A protein surface rich in charged and polar side chains poses a problem of exchange: each group that a binder covers gives up water and needs something suitable in return. The target here, a RidA family protein from Pseudomonadota, presents such a surface, formed from helices and an adjoining loop. The binder is a nanobody, numbered sequentially along its chain rather than by an antibody convention. All structures and binding outcomes described here are predicted, and none is measured.

The target sequence: MNTRYIEPTANFHRAVVKDSLAFISGLVADDGNASVEIQTDQVLSKLERQLQVIGSGLDDVLSATIFLTDMSKKPAMNEVWRKRFTPDRLPARATIGVSDLDGPYLIEVTAIAVCKGG

The starting nanobody: QVQLVESGGGLVQAGGSLRLACIASGRTSSLSYVAWFRQAPGKEREFVAAIRLKVDIAYYGESVKGRFTISRDNAKNTVYLQMNRLKPEDTAVYFCAALLNIYKNPSKPENFDFWGQGTQVTVSS

Computed backbone of the complex, before any changes:
Amino acid sequence: MNTRYIEPTANFHRAVVKDSLAFISGLVADDGNASVEIQTDQVLSKLERQLQVIGSGLDDVLSATIFLTDMSKKPAMNEVWRKRFTPDRLPARATIGVSDLDGPYLIEVTAIAVCKGG
Amino acid sequence: QVQLVESGGGLVQAGGSLRLACIASGRTSSLSYVAWFRQAPGKEREFVAAIRLKVDIAYYGESVKGRFTISRDNAKNTVYLQMNRLKPEDTAVYFCAALLNIYKNPSKPENFDFWGQGTQVTVSS
């Protein structure tokens, strides 16, 4: 069976790959005190780096779930989001309001992507 | 090992425009952000704008959003700040700065690795 467990932590792996599907653990920004625009860009940069480790990229993301602590900031998040993805390859997406993301963080993203050739 | 040189400052009437340029030289391929900060006499450095290299995503301070535009010319290793509808409150020394670590907040001057010498912008009423 072709399950690969990538970058272990105490409580989870940063990614789990089964066949051609990659399941990416939730990502937050490095600076939770930044604006939601900067936090979104940091999160998407971390997602991109994680996907590159497994031979994938942002254009290969099939599904994303976005958690926001303040839904009034969704338009600002969307502005950055649209610039990071190719318009014809925007992933399936849900955006969900939550009360807390453990500290000052405004956004968390988890994703499922296809990884070609492994 | 990165040098930044600003140009384009000067005196301008309120309502006018200026374009600042920041020319980078040296080991520029590892830079993640280039930003503009400004400092008026007796004040702390204020974030003006930043551009995330490679993807050309721009970020603006609230006091300049809608009036200033940051952009880059990759072929010339130059980042521009187009400043429109200038106000006397925009009077300051404008500094170009560059940041290596993509994960640091580019609106905080303490995060920046390289700095230019600054160029004066004076907006008369």
């Amino acid at each position: 069976m072709n399950t690969r467990y990538i970058e272990p932590t105490a409580n989870f792996h940063r990614a789990v790959v089964k066949d051609s599907l990659a399941f990416i653990s939730g990502l937050v920004a490095d600076d939770g005190n930044a604006s939601v625009e900067i936090q979104t860009d940091q999160v998407l940069s971390k997602l991109e780096r994680q996907l590159q480790v497994i031979g994938s990229g942002l254009d290969d993301v099939l599904s994303a779930t976005i958690f926001l602590t303040d839904m009034s900031k969704k338009p600002a998040m969307n502005e950055v989001w649209r610039k990071r993805f190719t318009p014809d390859r925007l992933p399936a997406r849900a955006t969900i309001g939550v009360s807390d993301l453990d500290g000052p963080y405004l956004i968390e993203v988890t994703a499922i992507a296809v990884c070609k050739g492994g | 090992q990165v040098q930044l040189v600003e140009s384009g400052g000067g005196l301008v009437q309120a309502g006018g425009s200026l374009r600042l340029a920041c020319i980078a030289s040296g080991r520029t391929s590892s830079l993640s952000y280039v930003a503009w900060f400004r400092q008026a006499p007796g004040k702390e450095r204020e974030f003006v704008a930043a551009i995330r290299l490679k993807v050309d995503i721009a970020y603006y301070g609230e006091s300049v959003k809608g009036r200033f535009t940051i952009s880059r010319d990759n072929a010339k290793n130059t980042v521009y700040l187009q400043m429109n509808r200038l106000k006397p409150e925009d009077t300051a020394v404008y500094f170009c700065a560059a940041l290596l670590n993509i994960y640091k907040n580019p609106s905080k001057p303490e995060n920046f690795d390289f700095w230019g010498q600054g160029t004066q912008v004076t907006v008369s009423s």

At the outset, the binder's CDR2 lies against target Glu37, Ile38, Asp41, Ser45, Lys83 and Arg84, while its CDR3 extends from the loop around Asp31 to Lys46. Each round makes a replacement in the working design, the best so far, and is compared with it.

After the replacement of asparagine 105 to isoleucine in CDR3, the binder is predicted to bind more loosely. Asn105 hydrogen-bonds to target Asp31 and rests against Ala34, whereas the variant cannot be placed with confidence. Isoleucine's side chain offers no hydrogen bond, so the carboxylate probably loses a partner. The starting design stays.

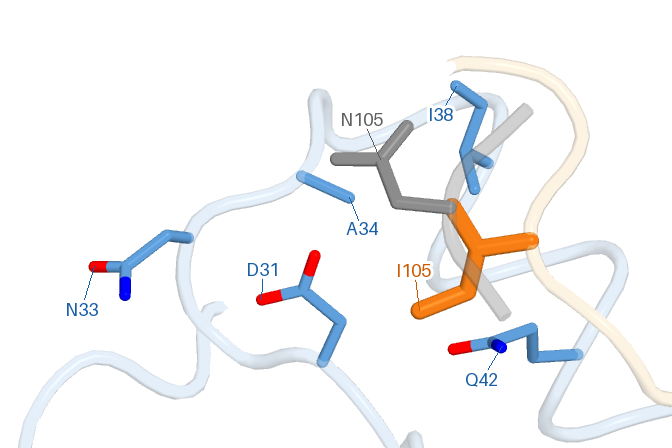
Asparagine 105 to isoleucine near target Asp31, Ala34 and Ile38, with the old side chain gray, the new one orange and target residues blue. Only one of the repeated predictions is pictured each time, with dashes for its possible hydrogen bonds; the text follows the consensus of the predictions, so the two can differ.

Should tyrosine 59 be changed to phenylalanine in CDR2, recognition of the target is predicted to improve. Both rings lie against target Glu37, Ile38 and Asp41. The hydroxyl's hydrogen bond to Asp41 disappears, and the backbone of binder Lys104 gains one to target Gln42. The ring seems to supply the useful contact, and the hydroxyl may cost more in lost water than it returns. Phe59 enters the working design.

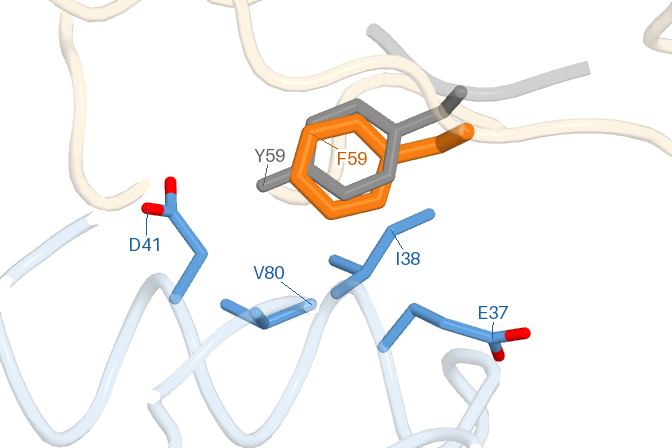
Tyrosine 59 to phenylalanine beside target Glu37, Ile38 and Asp41.

One would expect the valine 55 to glutamate variant to bind about as tightly as the working design. Either CDR2 side chain leans on target Arg84, and no salt bridge forms despite the opposite charges. Binder Phe47 gains contact with target Ile38, while the backbones of binder Tyr103 and Lys104 lose their hydrogen bonds to Gln42. Val55 is retained.

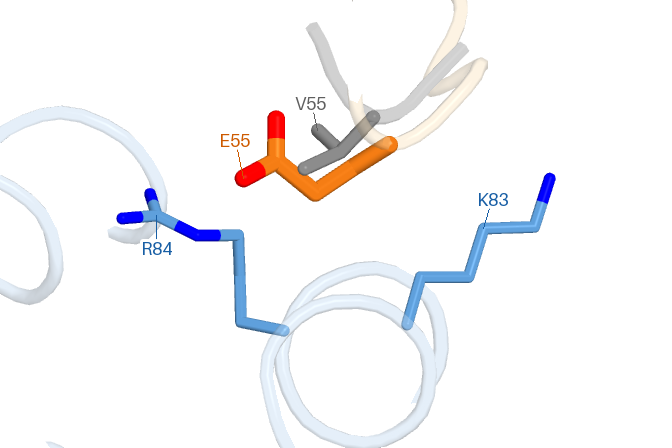
Valine 55 to glutamate near target Lys83 and Arg84.

The isoleucine 102 to valine variant is predicted to keep roughly the same affinity. Ile102, in CDR3, only grazes target Gln42 and Ser45, and the shorter valine makes no lasting contact. The backbone bond from binder Tyr103 to Gln42 also lapses, with little apparent consequence. Isoleucine stays.

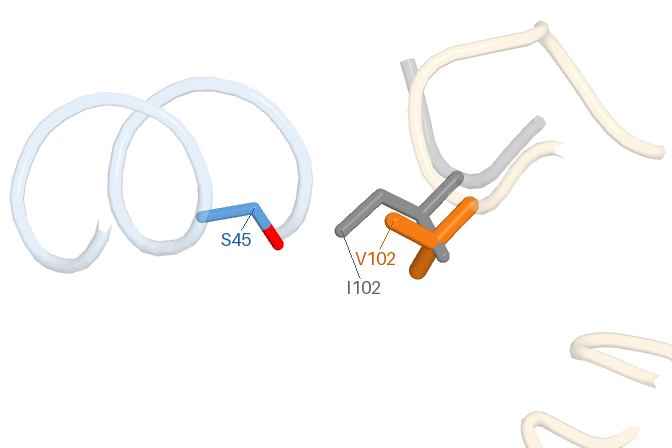
Isoleucine 102 to valine near target Ser45.

For predicted binding, aspartate 56 to threonine is about neutral. Both residues merely brush target Lys83 from CDR2, which suggests that the negative charge contributes little here. Binder Arg52 gains some packing against target Asp41, but the replacement is not adopted.

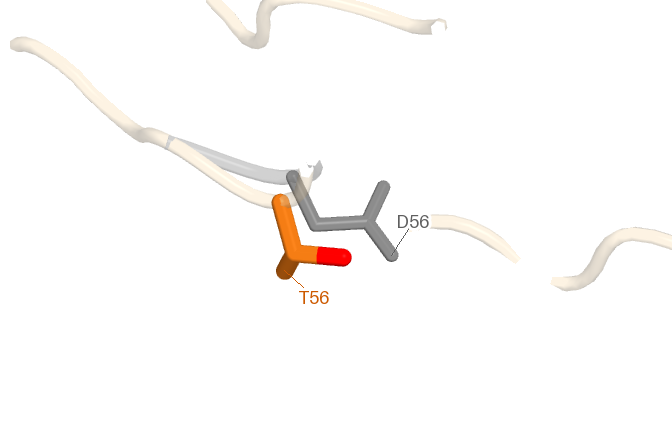
Aspartate 56 to threonine, with no target residue close enough to be drawn.

After arginine 52 to leucine in CDR2, the binder is expected to bind far more loosely. Arg52 forms a salt bridge with target Asp41 and a hydrogen bond with Ser45, although it also lies near the like charge of Arg84. With leucine, no reliable arrangement of the complex emerges. A hydrocarbon side chain presumably leaves Asp41 short of a hydrogen-bond donor, and Arg52 remains.

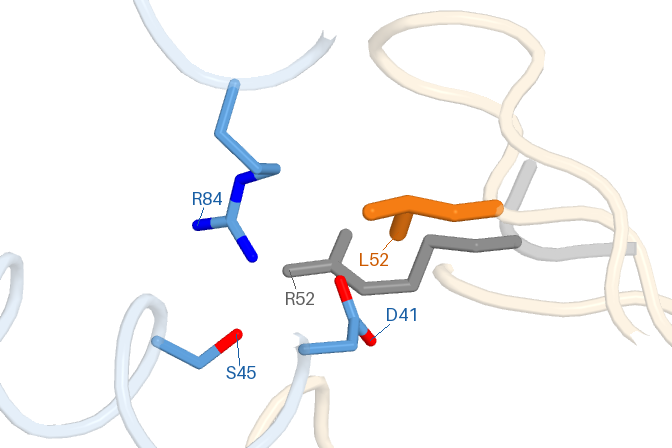
Arginine 52 to leucine among target Asp41, Ser45 and Arg84.

Should phenylalanine 59 become histidine, predicted recognition deteriorates sharply. The phenyl ring covers target Ile38 and parts of Glu37 and Asp41, whereas the variant's position is uncertain. Histidine is aromatic but smaller and more polar, and may be a poor substitute against nonpolar surface. It is set aside.

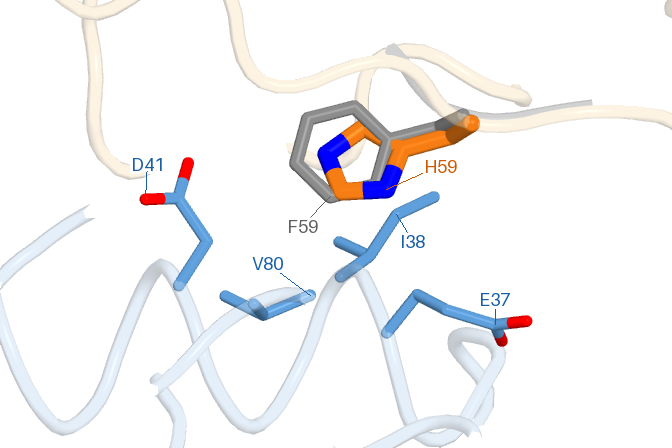
Phenylalanine 59 to histidine beside target Glu37, Ile38 and Asp41.

One would expect the phenylalanine 59 to lysine variant to bind much more weakly than the working design. Lysine might seem suited to target Glu37 and Asp41, yet the ring's contacts give way to no dependable binding geometry. Charge on a flexible chain apparently cannot replace a flat nonpolar face, so Phe59 is kept.

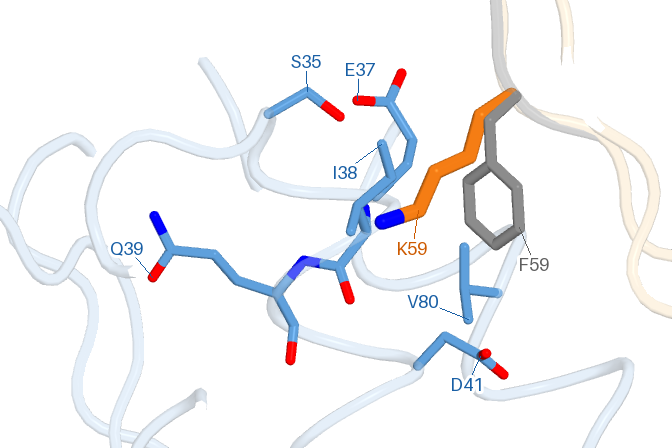
Phenylalanine 59 to lysine, laid onto the earlier design's pose, near target Glu37, Ile38 and Asp41.

The proline 106 to alanine variant is predicted to lose much of its affinity. Pro106 sits against target Ile38, and without it the binder has no well-defined placement. Proline both provides nonpolar surface and restrains the backbone, so alanine may weaken the contact and loosen CDR3 at once. Proline stays.

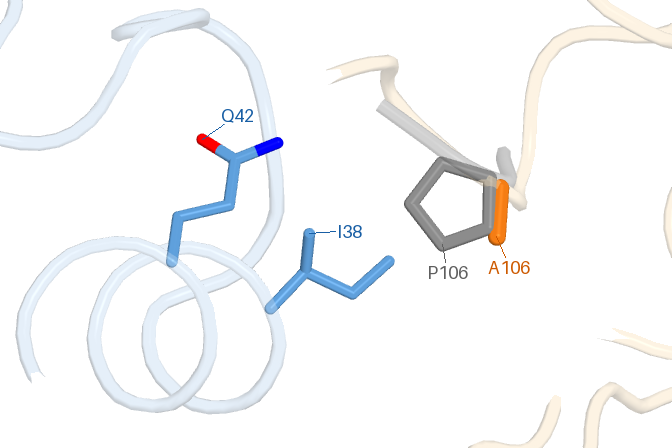
Proline 106 to alanine near target Ile38 and Gln42.

For predicted binding, tyrosine 33 to tryptophan in CDR1 is detrimental. In the working design Tyr33 hydrogen-bonds to target Asp41, whereas tryptophan simply presses against it. Binder Arg52 gains packing there too, but binder Lys104 loses its backbone bond to Gln42. Bulk seems a poor exchange for a well-placed hydroxyl, and Tyr33 is retained.

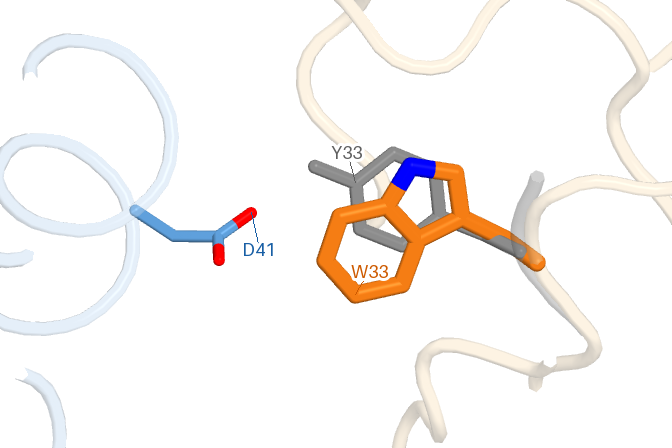
Tyrosine 33 to tryptophan beside target Asp41.

After asparagine 105 to lysine, the binder is predicted to bind far more loosely. Asparagine's contacts with target Asp31 and Ala34 give way to an unresolved complex, even though lysine could in principle pair with Asp31. Taken with isoleucine, this suggests that the position needs a short polar side chain of the right shape. Asn105 stays.

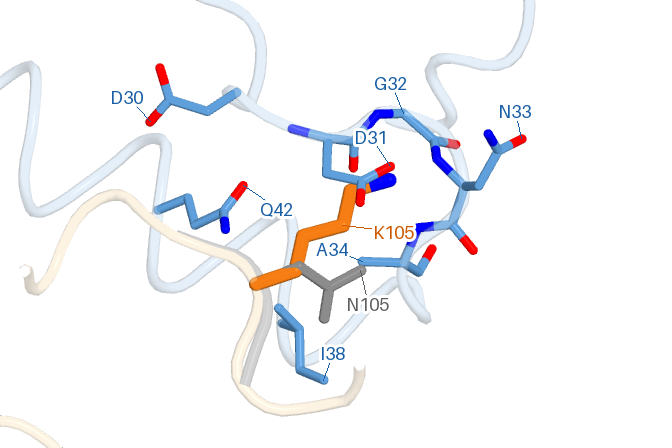
Asparagine 105 to lysine, laid onto the earlier design's pose, near target Asp31, Asn33 and Ala34.

Should lysine 54 be changed to aspartate in CDR2, recognition is expected to improve. Neither residue touches the target consistently, and the backbone bonds from binder Tyr103 and Lys104 to target Gln42 are lost, so the contacts do not explain the gain. A longer-range attraction to target Lys83 and Arg84 is possible but conjectural. Asp54 joins Phe59 in the working design.

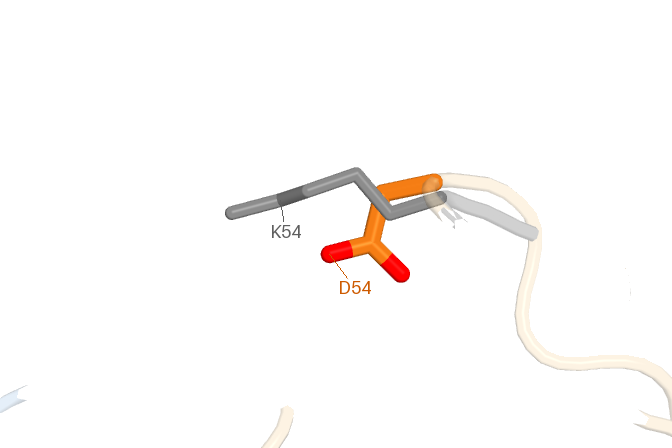
Lysine 54 to aspartate, with no target residue close enough to be drawn.

One would expect the phenylalanine 59 to alanine variant to bind far more weakly than the working design. Alanine still reaches target Ile38 but no longer Glu37 or Asp41. Binder Tyr33 now meets Ile38, binder Ile57 meets Asp41, and the backbone of binder Asp56 bonds to Lys83. These adjustments apparently cannot make up for the ring, which is kept.

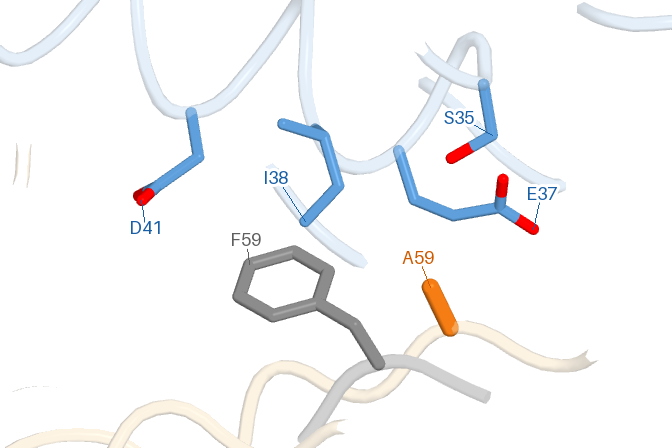
Phenylalanine 59 to alanine near target Glu37, Ile38 and Asp41.

The arginine 52 to threonine variant is predicted to lose a great deal of affinity. Arginine engages target Asp41 and Ser45, while threonine leaves the binder without a trustworthy placement. Threonine is polar, but its short, branched side chain may not bring a donor within reach of Asp41. It is not adopted.

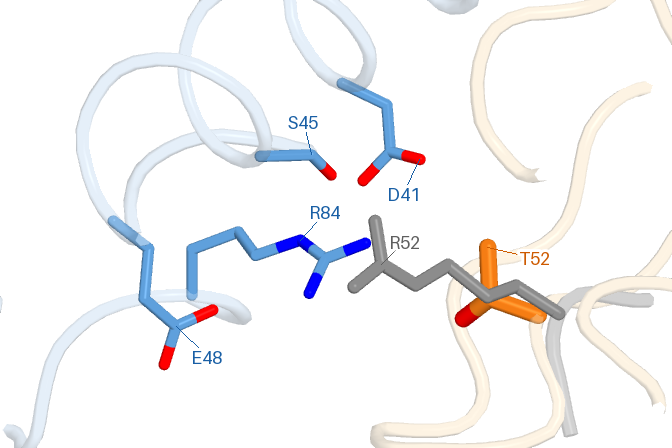
Arginine 52 to threonine among target Asp41, Ser45, Glu48 and Arg84.

For predicted binding, arginine 52 to asparagine is beneficial. The salt bridge and the bond to target Ser45 go, but asparagine hydrogen-bonds to Asp41 and puts no positive charge near Arg84. Binder Tyr33 and the backbones of Ile102 and Lys104 gain hydrogen bonds to target Gln42, while binder Tyr103 loses contact with Arg49. Leucine and threonine also remove the charge, so relief of repulsion cannot be enough; the likely advantage is doing so while still satisfying Asp41. Asn52 is carried forward.

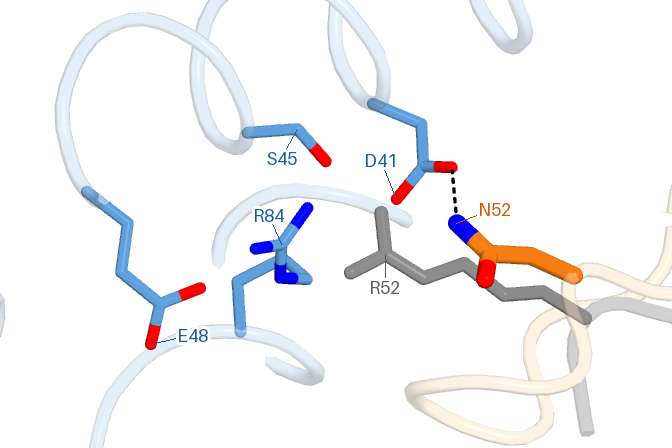
Arginine 52 to asparagine among target Asp41, Ser45, Glu48 and Arg84.

After phenylalanine 59 to tyrosine, the binder is expected to bind far more loosely. The ring's seat on target Glu37, Ile38 and Asp41 gives way to an uncertain complex, although the starting design accommodates this same tyrosine. Phenylalanine is favored in both settings, but with Asn52 and Asp54 present the interface may leave less room for a hydroxyl. Phe59 stays.

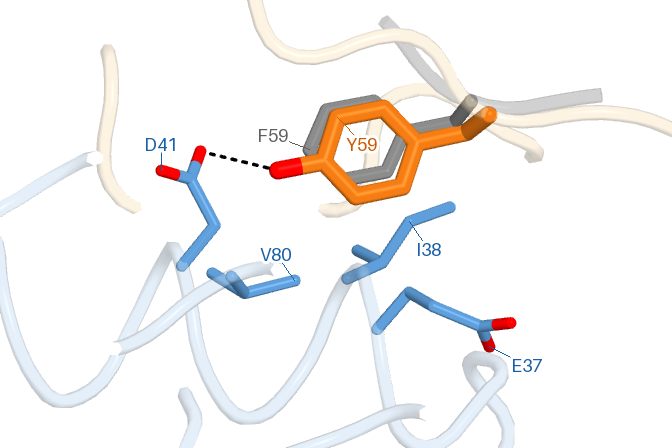
Phenylalanine 59 to tyrosine beside target Glu37, Ile38 and Asp41.

Should lysine 108 in CDR3 become leucine, predicted recognition continues essentially unaltered. A salt bridge with target Asp31 dwindles to a glancing touch. That ion pair may be worth little because water competes for both charges. Lys108 is retained.

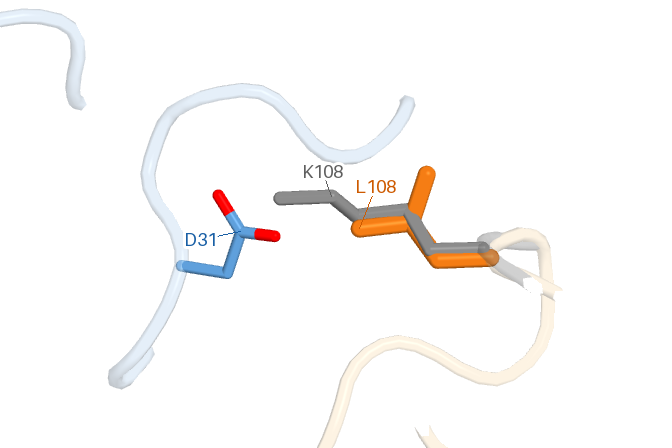
Lysine 108 to leucine near target Asp31.

One would expect the alanine 58 to threonine variant to bind more weakly than the working design. Neither side chain holds a contact with the target, so the interface offers no direct explanation. A branched residue might disturb CDR2 between binder Ile57 and Phe59. Ala58 stays.

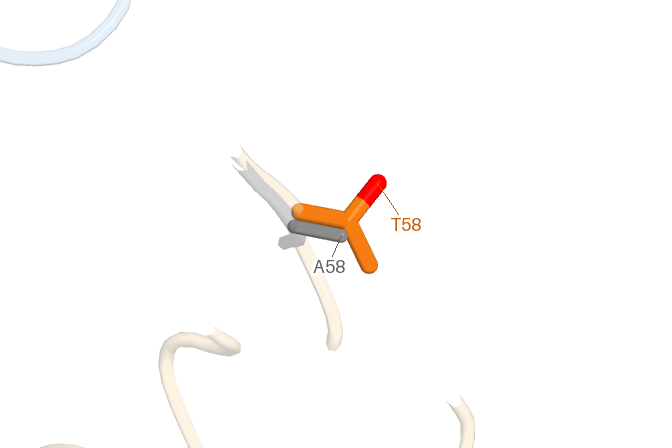
Alanine 58 to threonine, with no target residue close enough to be drawn.

The best design overall combines tyrosine 59 to phenylalanine, lysine 54 to aspartate and arginine 52 to asparagine. It is predicted to bind far better than the starting nanobody, with a confidently modelled interface.

Its sequence: QVQLVESGGGLVQAGGSLRLACIASGRTSSLSYVAWFRQAPGKEREFVAAINLDVDIAFYGESVKGRFTISRDNAKNTVYLQMNRLKPEDTAVYFCAALLNIYKNPSKPENFDFWGQGTQVTVSS

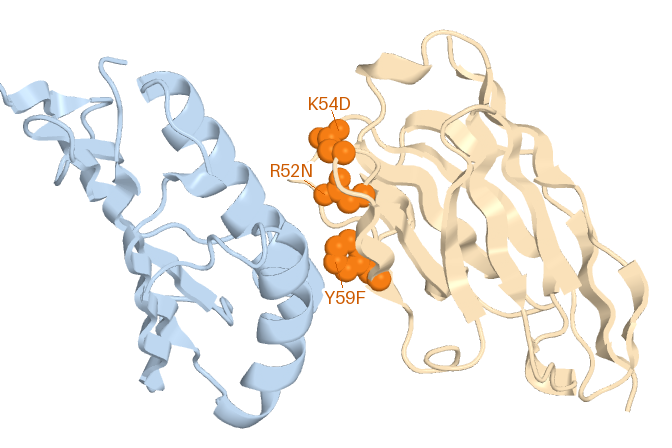
The whole final complex, with the target pale blue, the binder pale orange and the side chains that differ from the start as orange spheres.

The predictions favor a binder that covers target Ile38 with nonpolar rings and meets the surrounding polar groups with well-placed hydrogen bonds. Binder position 59 calls for phenylalanine and position 106 for proline. Neutral amides suit the target's aspartates, with binder Asn52 facing Asp41 and Asn105 facing Asp31. Target Gln42 is held by binder Tyr33 and the CDR3 backbone, and aspartate is preferred to lysine at binder position 54 for reasons the contacts leave open.

Around this core, binder Val55 and Ile57 rest on target Arg84, Tyr103 lies along Ser45 and Lys46, and Lys65 and Lys108 pair with Glu37 and Asp31. Binder positions 55, 56, 102 and 108 tolerate the replacements tried. The predictions disfavor a small, polar or charged residue at 59, leucine or threonine at 52, isoleucine or lysine at 105, alanine at 106, and added bulk at 33 or 58. On this acidic patch, fit and hydrogen-bond geometry appear to count for more than an opposite charge.